User: The target is a STAS/SEC14 domain-containing protein from Pseudomonadota: MPFPAHGEFSLRVDGRLLIAELTGPWNIELVDRYRIEVAPFIKQLAPDGPWGQIAICHRSVLAPRDALQALADGARVLAGQYHRVAMAYVLPPEVEGHGIMESVFARMYAGFQAVECFETLASARDWTLAQIDAASMTP

The starting design is a 67-residue minibinder: GMTWEEALNFLVYILIFLLDEGYITLDPNDPTLVRITRSMFRRLLPGYDEEDFKRFFEEVIEKLRNR

Folding the sequences together gives this model.
């Protein structure tokens, strides 16, 4: 049963943004590792109010259904309990699966997590910060 | 590195999702299916050649048909 994790990621905080570098394709074992590694960053960000995440995607963004479901389950917790107000994907055209996965992410997060895909980090950052600002103004 | 069987199963898992959601068809000439399979084969099994890819692709199609 144990399958090695495939794909790579790294995480850093930039103000109210959690920046992820993600190199796919990826599997559910990588999502499991992400859940462990993201925890201290959530503890850093969530107490101070709304925050957002940007995933900068490299190589491939394709993943099997079980990995995508695990990611969606985690996203429900982050959005519902830990104040993540925006999820942005940087998906330039050279990333394998970019057109397919734009549609998949939109459906996957529908109803609980604001999500958008962008070709550049700059546009993802602008949108994500705008989402955070809007959420911070809500009484 | 991945073994042949590990790469086959990983890719088939991805492709089953894409097939079930309508992003690819089971036609061996479907350009999206061929392109994704070839790209993944080269990435996951870099020591293999085009003759090996033909065998790998046949195995992928067989697994998708019998899913």

Where do they meet?

Reply: The binder's first helix lies across the target's loop residues Leu62, Ala63 and Pro64, reaching His6, Pro25, Trp26 and Asn27 toward one end and Arg65, Leu68, Val104 and Arg107 toward the other. The following binder loop meets the target's Ile100 and Ser103, and the second helix meets its Pro25, Arg59, Leu62 and Glu96. Every structure and outcome here is computed, with no experimental confirmation.

User: Taking that design as the parent sequence, does Y23K give better affinity?

Reply: Yes, predicted affinity is better. In the binder's loop, Tyr23 rests on the target's Ile100 and Val104 and hydrogen-bonds to Ser103 and Arg107. Lysine keeps only the Ile100 and Ser103 contacts, while the binder's Arg43 picks up the target's Pro25. The contacts offer no clear reason for the gain. Y23K joins the parent sequence.

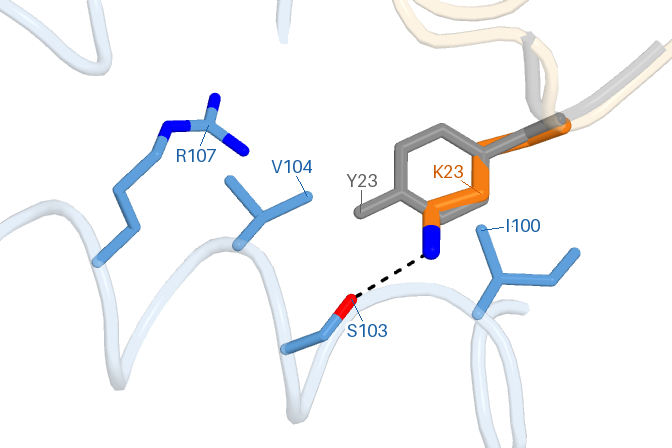
Y23K with Ile100, Ser103, Val104 and Arg107, showing the old side chain in gray, the new in orange and target residues in blue. Throughout, dashed lines are the polar contacts of just the one model drawn; the text follows the consensus of the predictions, so the two can differ.

User: Say whether F17G raises binding.

Reply: It doesn't; it lowers predicted binding sharply. Phe17, on the first helix, sits against the target's Arg65, Leu68 and Val104, whereas glycine only grazes Arg65. Removing the ring probably leaves a greasy patch uncovered, and glycine also tends to weaken helices.

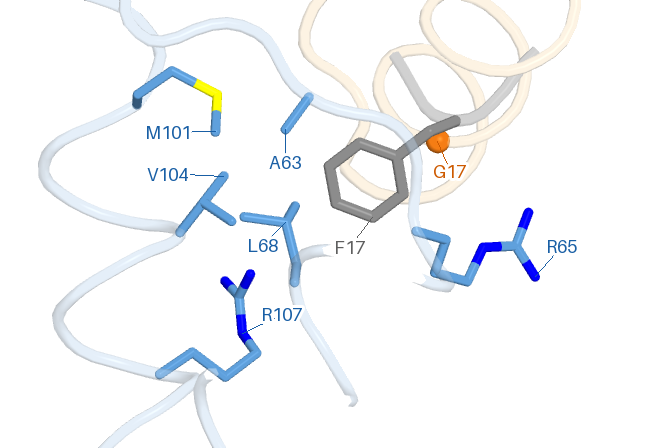
F17G among the target's Arg65, Leu68, Met101 and Val104.

User: Give me a call on F10H: keep, cut or indifferent?

Reply: Cut; modelled binding is much worse. Earlier in that helix, Phe10 nestles against the target's His6, Pro25, Trp26 and Asn27. The histidine variant cannot be placed reliably, so its contacts are unknown. A smaller, more polar ring may suit this spot poorly.

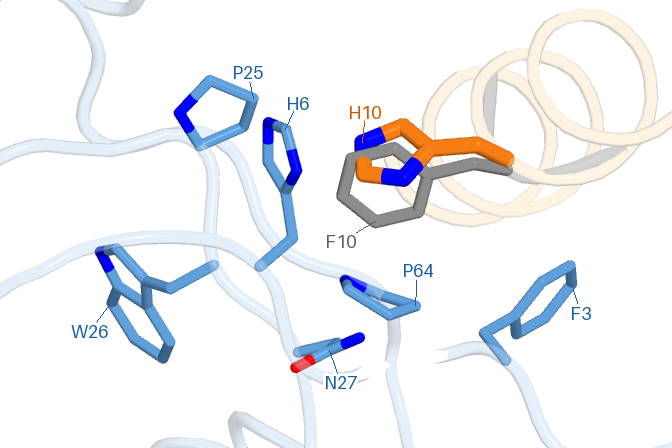
F10H, laid onto the parent's pose, near the target's His6, Pro25, Trp26 and Asn27.

User: Gain, loss or no change from I36T?

Reply: A predicted loss. Ile36, on the second helix, leans on the target's Leu62. Threonine merely brushes Leu62, Glu96 and Ile100, likely because it is too short and polar to maintain that hydrophobic contact.

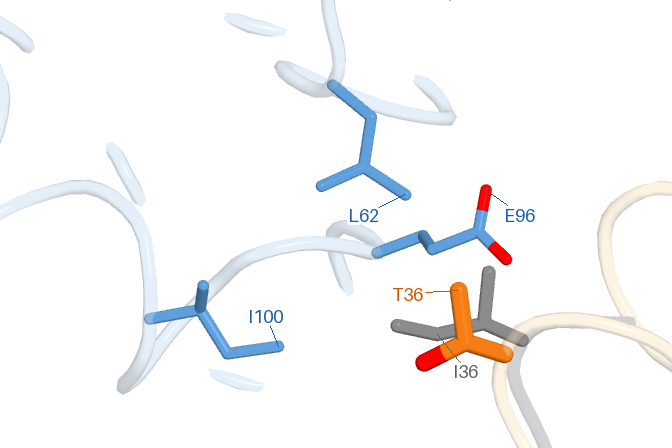
I36T beside the target's Leu62, Glu96 and Ile100.

User: Claim: the F17Y variant binds better than the parent sequence. Agree or disagree?

Reply: Disagree; it is expected to bind worse. Tyrosine reaches the same target residues as phenylalanine: Arg65, Leu68 and Val104. The contacts alone don't explain the drop, but the added hydroxyl may be unwelcome in largely nonpolar surroundings.

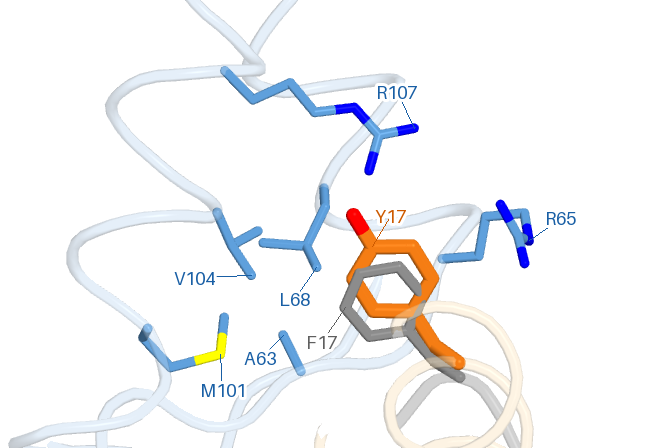
F17Y among the target's Arg65, Leu68, Met101 and Val104.

User: Does F17I improve on the parent's affinity?

Reply: No, computed affinity is far poorer. No trustworthy binding arrangement emerges to compare with Phe17's hold on the target's Arg65, Leu68 and Val104. Hydrophobicity alone seems insufficient, perhaps because isoleucine branches next to the backbone and fits badly.

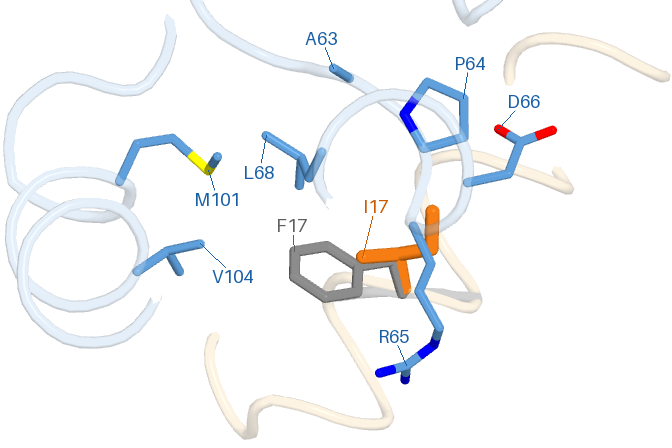
F17I, laid onto the parent's pose, near the target's Arg65, Leu68 and Val104.

User: Tell me whether D20W raises binding.

Reply: It doesn't; predicted binding falls. Asp20, on the first helix, forms a salt bridge with the target's Arg65. Tryptophan lies against that arginine instead, and the binder's Arg43 loses the target's Pro25. The extra surface apparently cannot replace the charge pair.

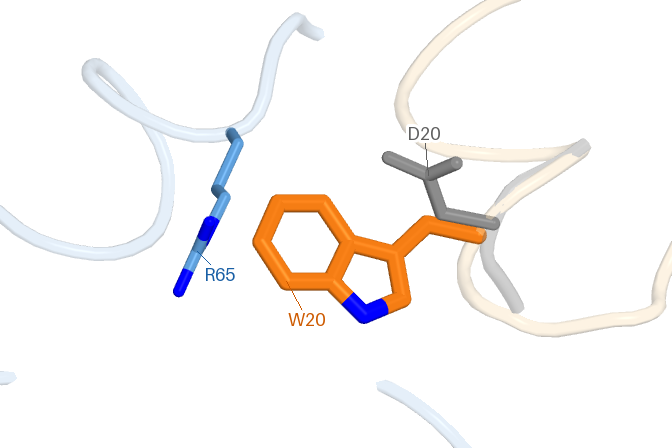
D20W next to the target's Arg65.

User: Keep, cut or indifferent on E21Y?

Reply: Cut; binding worsens in the prediction. The binder's Glu21 pairs with the target's Arg107. Tyrosine touches Val104 and Arg107 but gives up the salt bridge, which suggests that this end of the first helix benefits more from negative charge than from bulk.

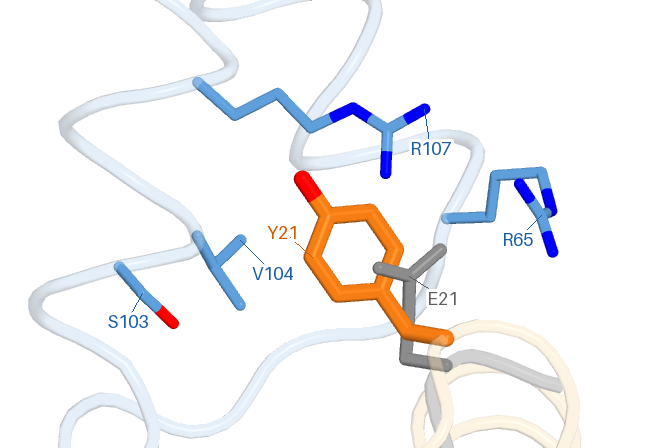
E21Y with the target's Arg65, Ser103, Val104 and Arg107.

User: Is F17L a gain, a loss or no change?

Reply: Essentially no predicted change. Leucine keeps the target's Arg65 and Leu68 and lets go of Val104, which the binder's Glu21 now touches. An aromatic ring thus seems optional if the replacement is nonpolar and suitably shaped. The parent retains Phe17.

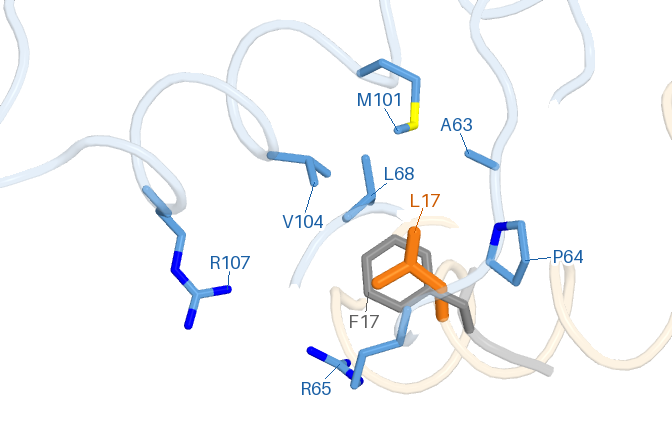
F17L among the target's Arg65, Leu68, Met101 and Val104.

User: Claim: the R43E variant is the better binder. Do you agree?

Reply: I disagree; it is modelled as about equal. On the second helix, Arg43 touches the target's Pro25 and bridges to Glu96, but sits near the like-charged Arg59. Glutamate bridges to Arg59 instead and drops the other two contacts. One charge pair plausibly offsets the other, and Arg43 stays.

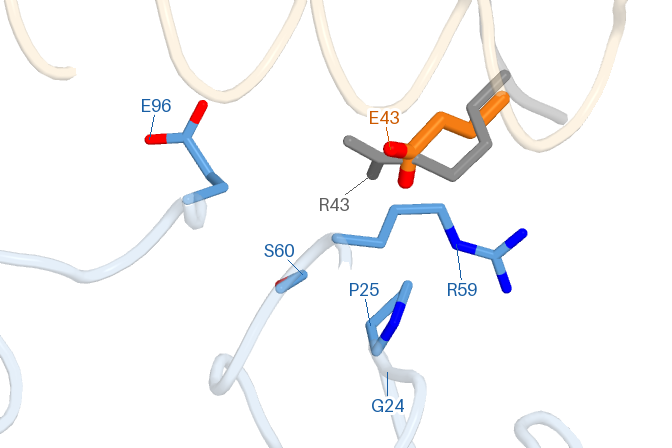
R43E with the target's Pro25, Arg59 and Glu96.

User: Does T32D give better affinity than the parent has?

Reply: No, expected affinity is poorer. Thr32, on the second helix, only skims the target's Ile100, and aspartate makes no lasting contact. So small a difference explains little, though a charge near that hydrophobic residue could be costly.

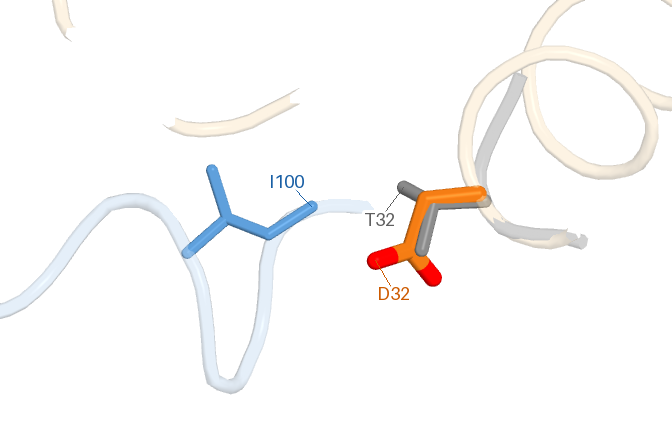
T32D near the target's Ile100.

User: Say whether Y13E raises binding.

Reply: It does, by prediction. Tyr13, on the first helix, lies against the target's Pro64 and Asp66 and hydrogen-bonds to the latter. Glutamate makes only glancing contact with Pro64 and Arg65, so the contacts leave the improvement unexplained. The parent sequence now carries Y23K and Y13E.

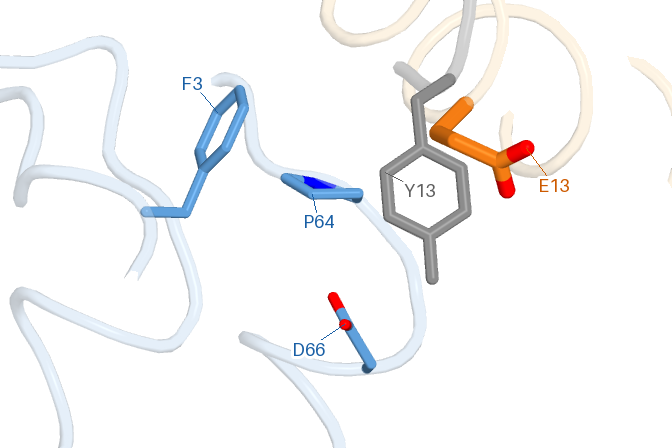
Y13E with the target's Phe3, Pro64 and Asp66.

User: What's your call on E21R: keep, cut or indifferent?

Reply: Cut; computed binding is far worse. The binder's salt bridge to the target's Arg107 gives way to two positive charges side by side. Repulsion would explain why this costs more than the neutral tyrosine does.

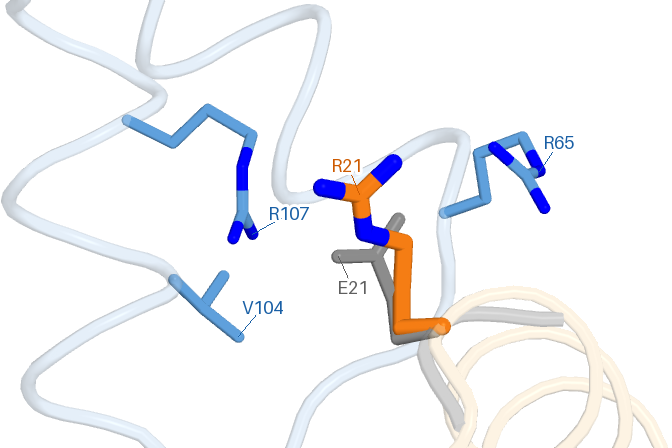
E21R with the target's Arg65, Val104 and Arg107.

User: Gain, loss or no change from putting tyrosine back with K23Y?

Reply: A modelled loss. Lys23 touches the target's Ile100 and hydrogen-bonds to Ser103, while the restored tyrosine keeps only Ile100. Tyrosine makes that bond in the starting design and still trails lysine, so its absence is unlikely to be the whole reason.

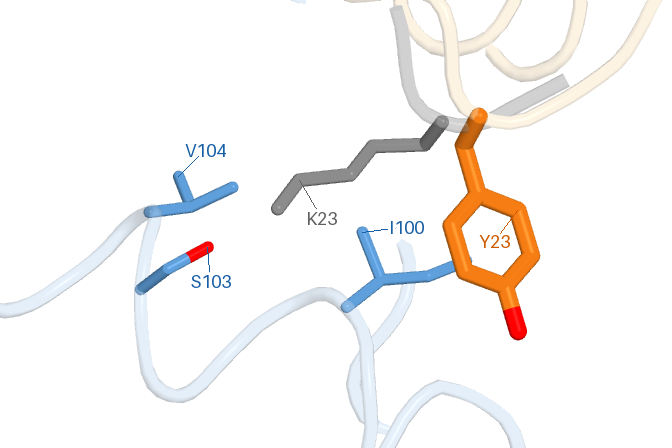
K23Y beside the target's Ile100, Ser103 and Val104.

User: Claim: the F10I variant outdoes the parent sequence. Agree or disagree?

Reply: Disagree; it is predicted to bind worse. Phe10 here spans the target's His6, Pro25, Trp26, Asn27 and Pro64, while isoleucine reaches just Phe3 and His6. Together with the histidine result, this suggests that the spot needs a broad, nonpolar ring.

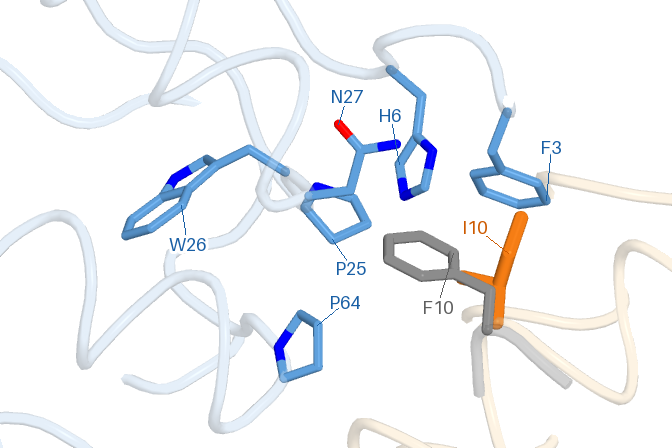
F10I among the target's Phe3, His6, Pro25, Trp26, Asn27 and Pro64.

User: Does L44Y give this binder better affinity?

Reply: Yes, better predicted affinity. Leu44, on the second helix, has no consistent contact with the target, but the longer tyrosine reaches its Pro25. Aromatic rings often stack well on proline, which may account for the gain even though the binder's Met40 loses the target's Leu62. L44Y is added to the parent sequence.

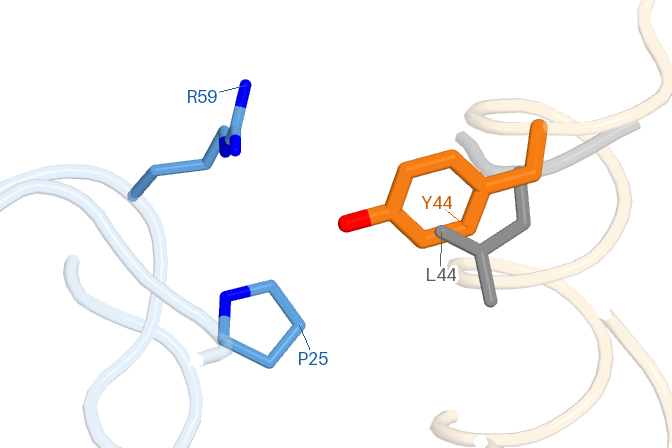
L44Y with the target's Pro25 and Arg59.

User: Tell me whether F17Q raises binding.

Reply: It doesn't; modelled binding drops steeply. Glutamine keeps the target's Arg65 and Leu68 and leaves Val104 to the binder's Glu21, just as leucine does. Since leucine is tolerated with the same contacts, the polar amide is the likely problem.

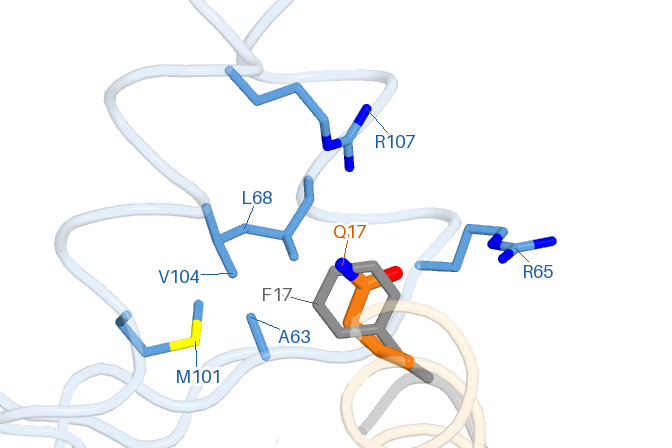
F17Q among the target's Arg65, Leu68, Met101 and Val104.

User: Keep, cut or indifferent on E13L?

Reply: Indifferent; expected binding is flat. The binder's Glu13 sits near the target's like-charged Asp66, and leucine trades that for contact with Pro64. The earlier gain here may therefore owe more to removing tyrosine than to adding a charge. Glu13 remains.

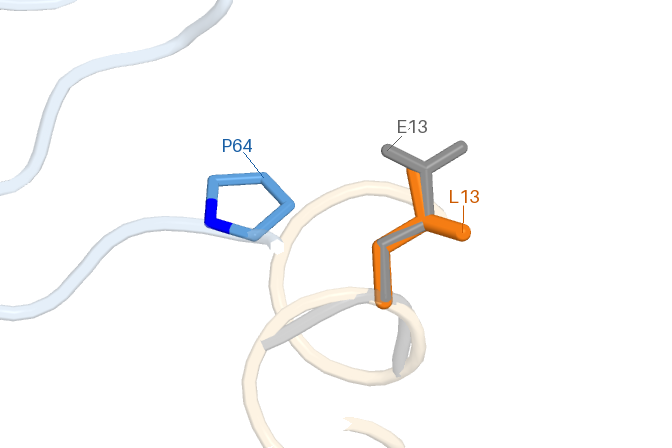
E13L next to the target's Pro64.

User: With Tyr44 now in the parent, is K23Y a gain, a loss or no change?

Reply: A predicted loss again. Tyrosine keeps lysine's contacts with the target's Ile100 and Ser103, adding Val104 and a hydrogen bond to Arg107. Elsewhere, the target's Arg65 switches from the binder's Asp20 to Glu21, and the binder's Phe10 and Arg43 lose the target's Pro64 and Pro25, respectively. Those shifts may contribute, but the cause remains unclear.

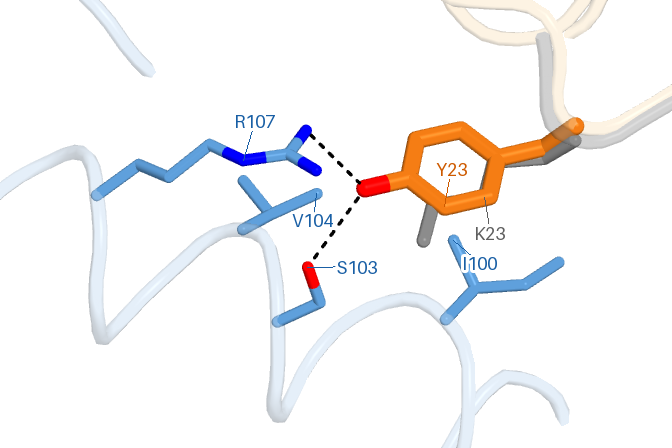
K23Y with the target's Ile100, Ser103, Val104 and Arg107.

User: Which design comes out best overall?

Reply: The one combining Y13E, Y23K and L44Y: GMTWEEALNFLVEILIFLLDEGKITLDPNDPTLVRITRSMFRRYLPGYDEEDFKRFFEEVIEKLRNR

It is predicted to bind far better than the starting design, and its interface is modelled with confidence.

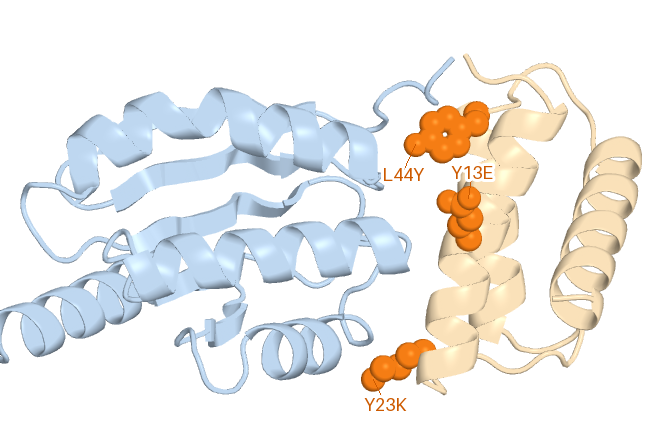
The final complex, with the target in pale blue, the binder in pale orange and the changed side chains as orange spheres.

User: What does this target want from a binder?

Reply: The predictions favor two hydrophobic anchors on the first helix: phenylalanine at position 10, against the target's Pro25 and Trp26, and phenylalanine or leucine at 17, against its Arg65 and Leu68. Acidic residues at binder positions 20 and 21 complement the target's Arg65 and Arg107. On the second helix, the predictions favor isoleucine at 36 for the target's Leu62 and tyrosine at 44 for its Pro25.

Lysine is preferred to tyrosine at binder position 23, for uncertain reasons. Position 13 does about equally well with glutamate or leucine, and 43 with arginine or glutamate.

The predictions argue against polar groups or isoleucine at either anchor, glycine at 17, aspartate at 32 and threonine at 36. They also disfavor trading the acids at 20 and 21 for aromatic bulk, and especially placing a positive charge opposite the target's Arg107.